# Nanobody mutations against an AraC-type arabinose-binding/dimerisation domain-containing protein from Deinococci

Target sequence: MNLLEKARYGAVRGVELLADHPEVRLVLFSLQEGQEVKGRGEPWVFLLALEGEGVLWAGERSLEARAGTLLMAEPGEPHGARAGQGRFLVLGIIAPRP

Starting nanobody (the binder, numbered sequentially along its chain): QVQLVESGGGSVQAGGSLRLSCAASGSTSDYLNMAWFRQAPGKGREGVAVIGYIAYYADAVKGRFTISQDNAKNTLYLQMNSLKPEDTAMYYCAASSGWMLEDIVRHGGDIDYWGQGTQVTVSS

Folding the sequences together gives this model.
């Protein structure tokens, strides 16, 4: 699958389940300016920027992100992604599935 | 701001069915995942089910309860079948911006809005 081709930008943030297995879940976030996603949970979470620009954060850590930027959230850490001035495509990975 | 109003509670004998509704109003409901929680007398509030990009259920209700949503009317439903006395509780509608849906149910985290609750009583 090509994740850039699966992006769905709009007035409502795009959230698409890509894979759902006991060991791992993949979710694609298609964000535009003013849109974000937040989470907290017991599994490890990985947020990978695929296209565009924005911010990835976990706990007190924050990264200005572009394609190739990866942030890892430890179990229990609040985390999220927020689009910059344009589009921001982020892959969310949960391991293991909660 | 989002307001949540539950309805459909009542009394039923064990083995019966009820359908709860939650009317959501306000400016941000399309950003939120919707959930049901419940609280039995003398116990903590516990997650029952959540719906977002998937639906997830607490083990105690799996196979008996079905969460669903009508986005056109901003209404959340909980169909409760095969009811047991242990299901007796105040049931609350909830809305969450969190994307990790199982942890919403398991741990109750990331709830942004709560309804006032509707009582469900299941008699033997």
């Amino acid at each position: 699958m090509n994740l850039l081709e699966k992006a769905r930008y709009g007035a409502v943030r795009g959230v698409e389940l890509l894979a759902d297995h006991p060991e791992v879940r993949l979710v694609l976030f298609s964000l535009q300016e003013g849109q974000e996603v937040k989470g907290r949970g017991e599994p490890w979470v990985f947020l990978l920027a695929l296209e565009g620009e924005g911010v990835l954060w976990a706990g007190e850590r924050s990264l200005e992100a572009r394609a190739g930027t990866l942030l890892m959230a430890e179990p229990g850490e609040p985390h999220g992604a927020r689009a910059g001035q344009g589009r921001f495509l982020v892959l969310g990975i949960i391991a293991p599935r909660p | 701001q989002v307001q949540l109003v539950e309805s459909g509670g009542g009394s039923v004998q064990a083995g019966g069915s009820l359908r709860l509704s939650c009317a959501a109003s306000g400016s941000t409901s399309d950003y939120l995942n919707m959930a049901w929680f419940r609280q039995a007398p003398g116990k903590g509030r516990e997650g029952v089910a959540v719906i977002g990009y998937i639906a997830y259920y607490a083990d105690a209700v799996k196979g008996r309860f079905t969460i669903s949503q009508d986005n056109a009317k901003n209404t959340l439903y909980l169909q409760m079948n095969s009811l047991k006395p242990e299901d007796t509780a105040m049931y609350y509608c909830a809305a969450s911006s969190g994307w990790m849906l199982e942890d919403i149910v398991r741990h109750g985290g990331d709830i942004d809005y709560w309804g006032q609750g509707t009582q469900v009583t299941v008699s033997s």

Nothing was measured in a laboratory, so all structures and effects described here are computed predictions.

## Candidate 1

Lysine in place of Ser97 and arginine in place of Met100, both in CDR3, were computed to be strongly unfavorable. Ser97 had grazed the target's Arg13 and Lys38, while Met100 had rested against its Arg40, Gly41, Pro43, Val45 and Ile94. No reliable pose emerged, possibly because two positive charges were added beside basic residues. The starting nanobody remained the working design.

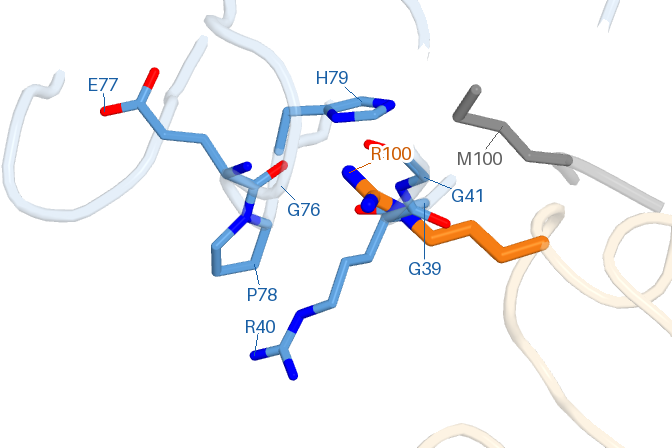
Arginine in place of Met100, overlaid on the earlier pose near target Arg40 and Gly41 (old side chain gray, new orange, target blue). Dashes in these pictures mark polar contacts in a single prediction; the text goes by what most predictions agree on, which may be fewer bonds.

## Candidate 2

With serine in place of Asp30 (CDR1) and phenylalanine in place of Val105 (CDR3), the nanobody was expected to be a weaker binder. Asp30 had packed against the target's Val12, which serine only brushed, and neither residue at 105 made steady contact. The lost packing may have mattered, and both mutations were dropped.

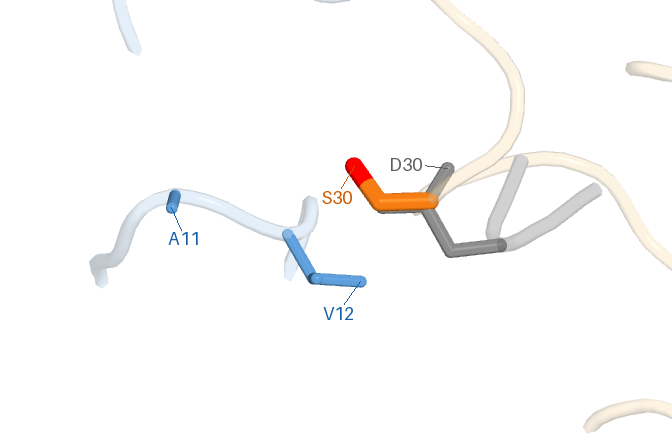
Serine in place of Asp30, with target Ala11 and Val12.

## Candidate 3

Tyrosine in place of Ser96 and aspartate in place of Met100, both in CDR3, were computed to be favorable and entered the working design. Position 96 had no steady contact before or after. Asp100 gave up methionine's hydrophobic contacts, lay against the target's Gly39 and Arg40, and hydrogen-bonded to the Arg40 backbone. The binder's Tyr53 also gained a hydrogen bond to target Arg25. A short acidic side chain plausibly suited this arginine-bearing loop, although neither mutation was tested alone.

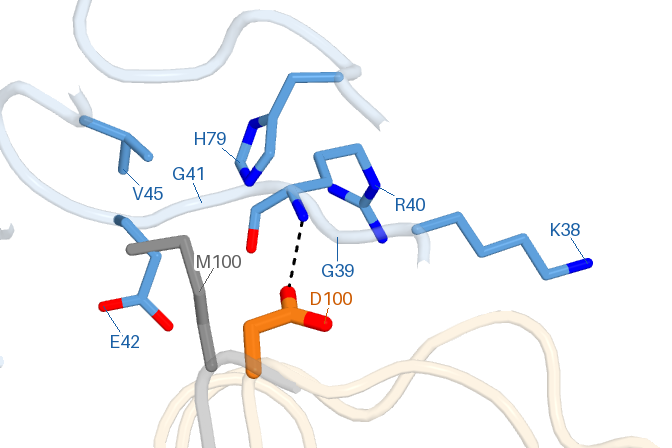
Aspartate in place of Met100, with target Gly39, Arg40 and Gly41.

## Candidate 4

Proline in place of Asp100 was computed to be highly unfavorable and was rejected. Where aspartate had engaged the target's Gly39 and Arg40, proline left no dependable pose. Methionine had been tolerated without that hydrogen bond, so proline's rigid backbone may have been the greater problem.

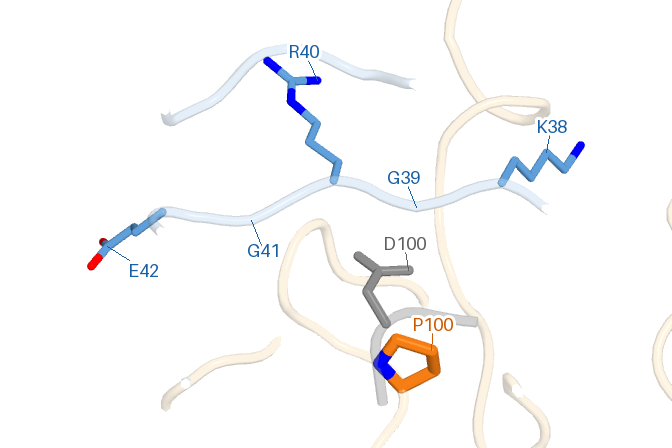
Proline in place of Asp100, with target Gly39, Arg40 and Gly41.

## Candidate 5

A much weaker binder was expected from phenylalanine in place of Asp30 and lysine in place of Arg106 (CDR3). Asp30 had by then only skimmed the target's Val12, whereas Arg106 had hydrogen-bonded to the backbone of target Pro98. Shorter lysine might not have reached that far, but without a trustworthy pose the cause stayed open. Neither mutation was kept.

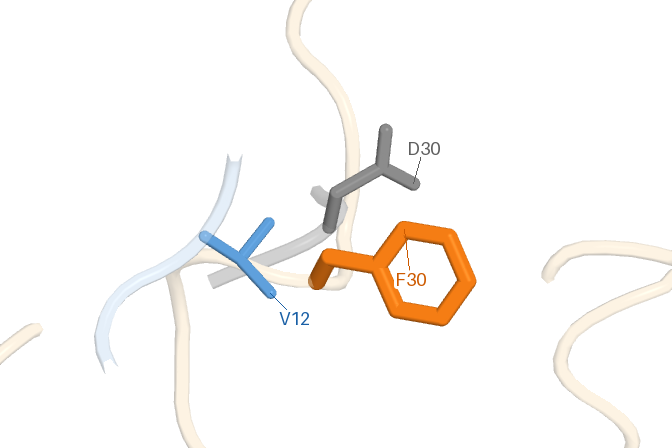
Phenylalanine in place of Asp30, overlaid on the earlier pose beside target Val12.

## Candidate 6

Tyrosine in place of Ser97 with asparagine in place of Glu102 (CDR3) was computed to be very unfavorable and was discarded. The nanobody adopted a different pose, with Tyr97 against the target's Arg40, whereas Ser97 had made a backbone hydrogen bond to its Arg13. Glu102 had formed a salt bridge with target Arg25 and packed against Pro98, but the shorter, neutral asparagine held no steady contact. Either added bulk or lost charge could have displaced the nanobody.

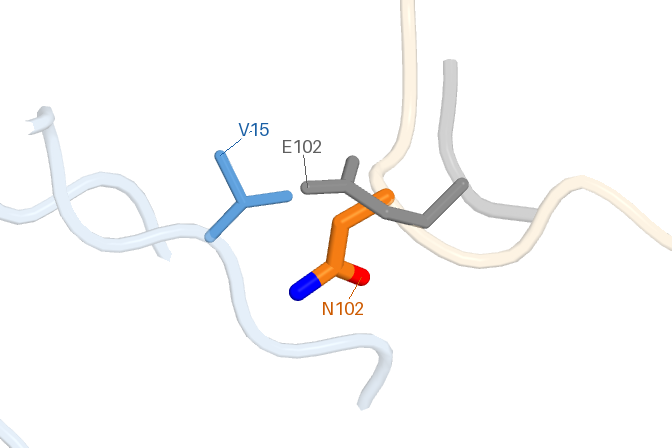
Asparagine in place of Glu102, with the old binder overlaid on the new pose and target Val15 drawn.

## Candidate 7

Threonine in place of Ala55 (CDR2) and aspartate in place of Ser97 gave what was expected to be a stronger binder, which became the working design. Position 55 stayed free of steady contacts. Asp97 kept the backbone hydrogen bond to the target's Arg13 and added salt bridges to its Arg13 and Lys38, which probably outweighed repulsion from target Glu36. The binder's Tyr53 and Ile54 also gained packing against target Arg25 and Leu17, respectively. The two mutations' contributions were not separated.

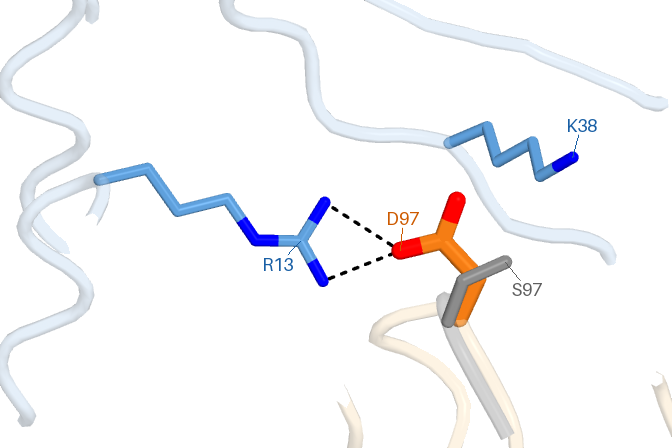
Aspartate in place of Ser97, with target Arg13 and Lys38.

## Candidate 8

Alanine in place of Tyr31 (CDR1) and glutamine in place of Glu102 were computed to be strongly unfavorable, and neither was retained. Alanine lost most of tyrosine's contact with the target's Val12. Glutamine, glutamate's size but uncharged, lost the salt bridge to target Arg25, and the binder's Tyr53 let go of that arginine too. As in candidate 6, this suggested a need for negative charge at 102, though again a second mutation was present.

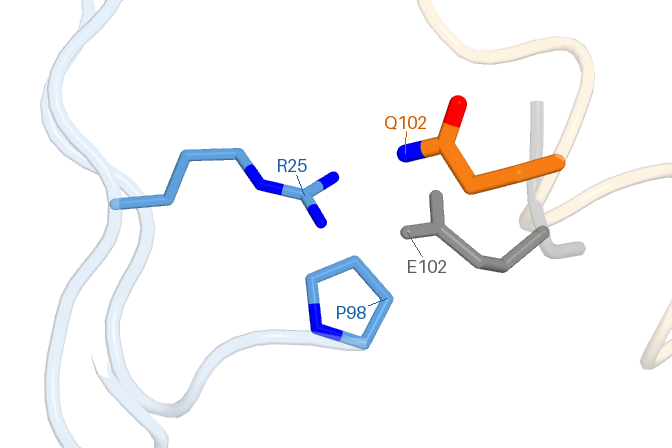
Glutamine in place of Glu102, with target Arg25 and Pro98.

## Candidate 9

The nanobody with valine in place of Tyr53 (CDR2) and glutamate in place of Asp97 was expected to be a far weaker binder. Tyr53 had covered the target's Val15, Leu17, Arg25 and Val27 and hydrogen-bonded to Arg25, but the smaller valine reached only Leu17. Glu97 lost both of aspartate's salt bridges, perhaps because its extra methylene misplaced the charge. The working design was unchanged.

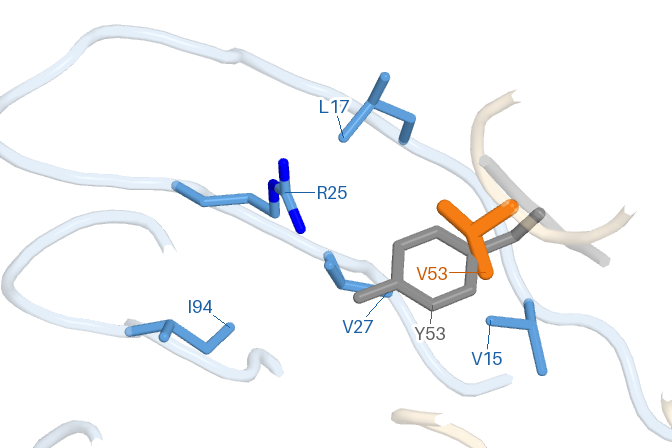
Valine in place of Tyr53, with target Val15, Leu17, Arg25 and Val27.

## Candidate 10

Alanine in place of Asn33 (CDR1) was computed to be favorable and joined the working design. Asparagine had only grazed the target's Arg13, and alanine made no steady contact. However, the binder's Ser29 gained a backbone hydrogen bond to that arginine and its Leu32 packed against it, suggesting that the smaller residue let CDR1 resettle. In exchange, binder Tyr31 left target Val12, and binder Asp97 lost its backbone bond to Arg13 and its salt bridge to target Lys38.

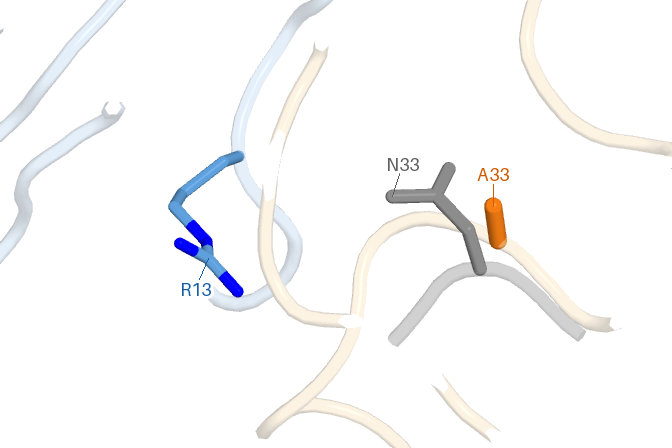
Alanine in place of Asn33, with target Arg13.

## Candidate 11

A weaker binder was expected with aspartate in place of Leu32 (CDR1) and arginine in place of Asp112 (CDR3), and the pair was set aside. Leu32 had packed against the target's Arg13 and Val15. Aspartate lost Val15 and formed a salt bridge with Arg13, while the binder's Ser29 and Asp97 lost their bonds to that arginine, so the new bridge may merely have replaced existing interactions. Arg112 lacked aspartate's faint contact with target Lys38.

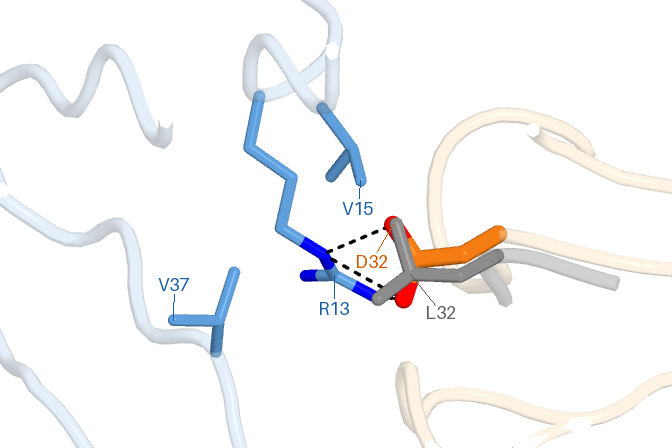
Aspartate in place of Leu32, with target Arg13 and Val15.

## Candidate 12

Lysine in place of Asp112 was computed to be roughly neutral and was not adopted. Only the marginal contact with the target's Lys38 disappeared. This tolerance of charge reversal hinted that position 32 had caused the decline in candidate 11.

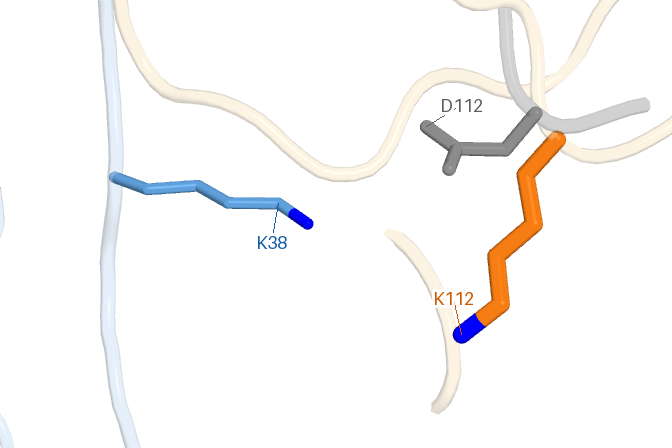
Lysine in place of Asp112, with target Lys38.

## Candidate 13

Lysine in place of Asp97 and glutamate in place of Asp103 (CDR3) were computed to be highly unfavorable, leaving the working design as it stood. Lys97 replaced the salt bridge to the target's Arg13 with a positive charge near its Arg13 and Lys38. Asp103 had brushed target Arg40 and Gly41, whereas the longer glutamate packed against Gly41 and lay near target Glu42. Like charges could thus have repelled at both sites.

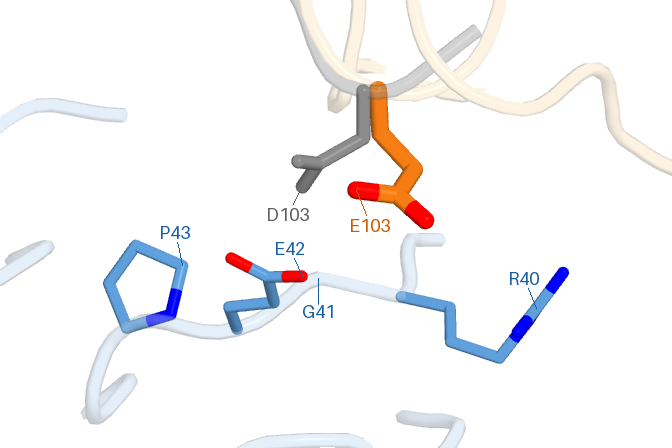
Glutamate in place of Asp103, with target Arg40, Gly41 and Glu42.

## Candidate 14

With glutamine in place of Ile54 (CDR2) and glutamate in place of Asp97, the candidate was expected to be a much weaker binder and was dropped. Ile54 had packed against the target's Leu17 and Arg25. Polar glutamine kept only Leu17, and the binder's Tyr53 also lost Arg25. Glu97 paired with target Lys38 instead of Arg13. New salt bridges, including one from binder Asp110 to target Arg40, apparently did not compensate for the loosened hold on Arg13 and Arg25.

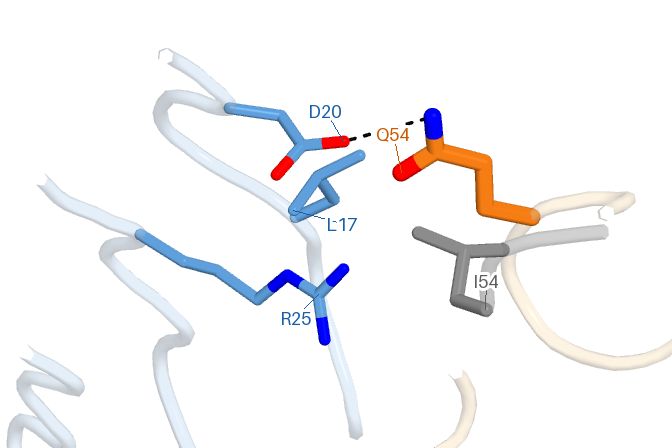
Glutamine in place of Ile54, with target Leu17, Asp20 and Arg25.

## Candidate 15

Tyrosine in place of Asp112 was expected to bind about as well as the working design, which was retained. Like lysine, it lost the slight contact with the target's Lys38 and made no steady new one, consistent with a peripheral position.

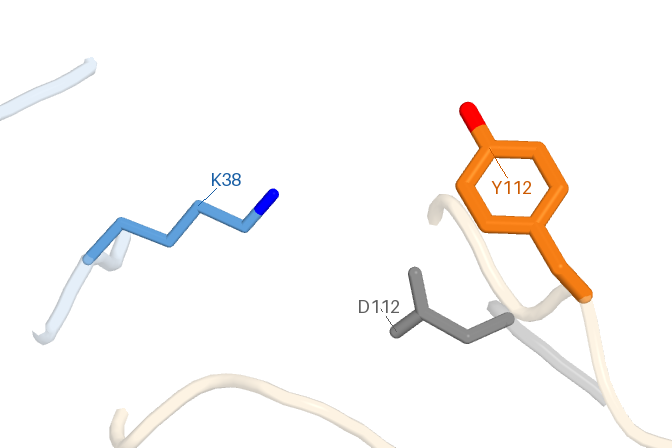
Tyrosine in place of Asp112, with target Lys38.

## Candidate 16

Arginine in place of Asp30 and asparagine in place of Asp100 were computed to be strongly unfavorable and were not carried forward. Arg30 made a backbone hydrogen bond to the target's Arg13, which aspartate had only grazed, while binder Ser29 lost its own. Asn100 kept the bond to the target's Arg40 backbone but lost contact with Gly39. The binder's Tyr53 lost its bond to target Arg25, and its Trp99 stopped packing against target Lys38. Both mutations removed negative charge near arginines, a possible shared cause.

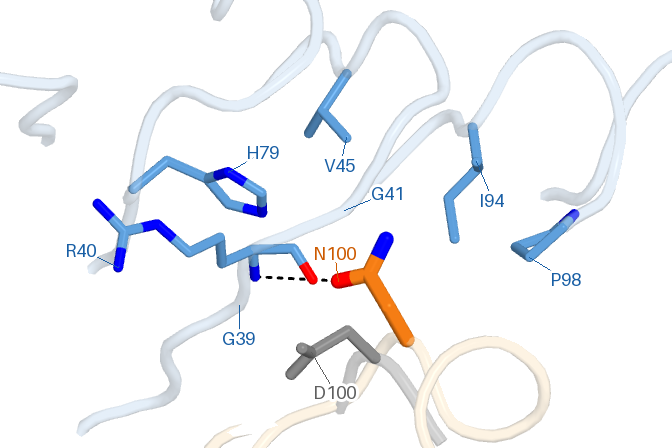
Asparagine in place of Asp100, with target Gly39, Arg40 and Gly41.

## The final design and what the predictions favored

Candidate 10 was the best overall, with a confidently modelled interface, and was expected to be a far stronger binder than the starting nanobody. It carried the mutations Ala33, Thr55, Tyr96, Asp97 and Asp100.

Final sequence: QVQLVESGGGSVQAGGSLRLSCAASGSTSDYLAMAWFRQAPGKGREGVAVIGYITYYADAVKGRFTISQDNAKNTLYLQMNSLKPEDTAMYYCAAYDGWDLEDIVRHGGDIDYWGQGTQVTVSS

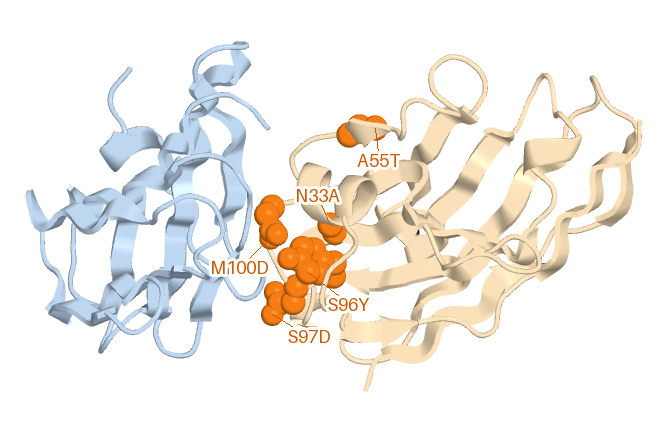
The whole final complex, with the target pale blue, the binder pale orange and side chains that differ from the start as orange spheres.

The predictions favored a binder with aromatic anchors surrounded by well-placed acids. Its Trp99, never mutated, packed against the target's Val27, Phe29, Val45 and Ile94 and hydrogen-bonded to its His79 and Lys38 backbone. Binder Tyr53 and hydrophobic Ile54 covered the strand surface around target Leu17 and Arg25. In CDR1, leucine at 32 and a small residue at 33 suited the approach to target Arg13.

The favored acids were aspartate at 97 for target Arg13, aspartate at 100 for the target's Arg40 loop, and glutamate at 102 for target Arg25. Binder Arg106 held the backbone of target Pro98, while position 112 tolerated very different side chains.

The predictions argued against proline at 100 and, less certainly because these mutations came in pairs, against positive charge at 30, 97 or 100, longer side chains at 97, neutral amides at 100 or 102, a small residue at 53, and polar replacements at 32 or 54.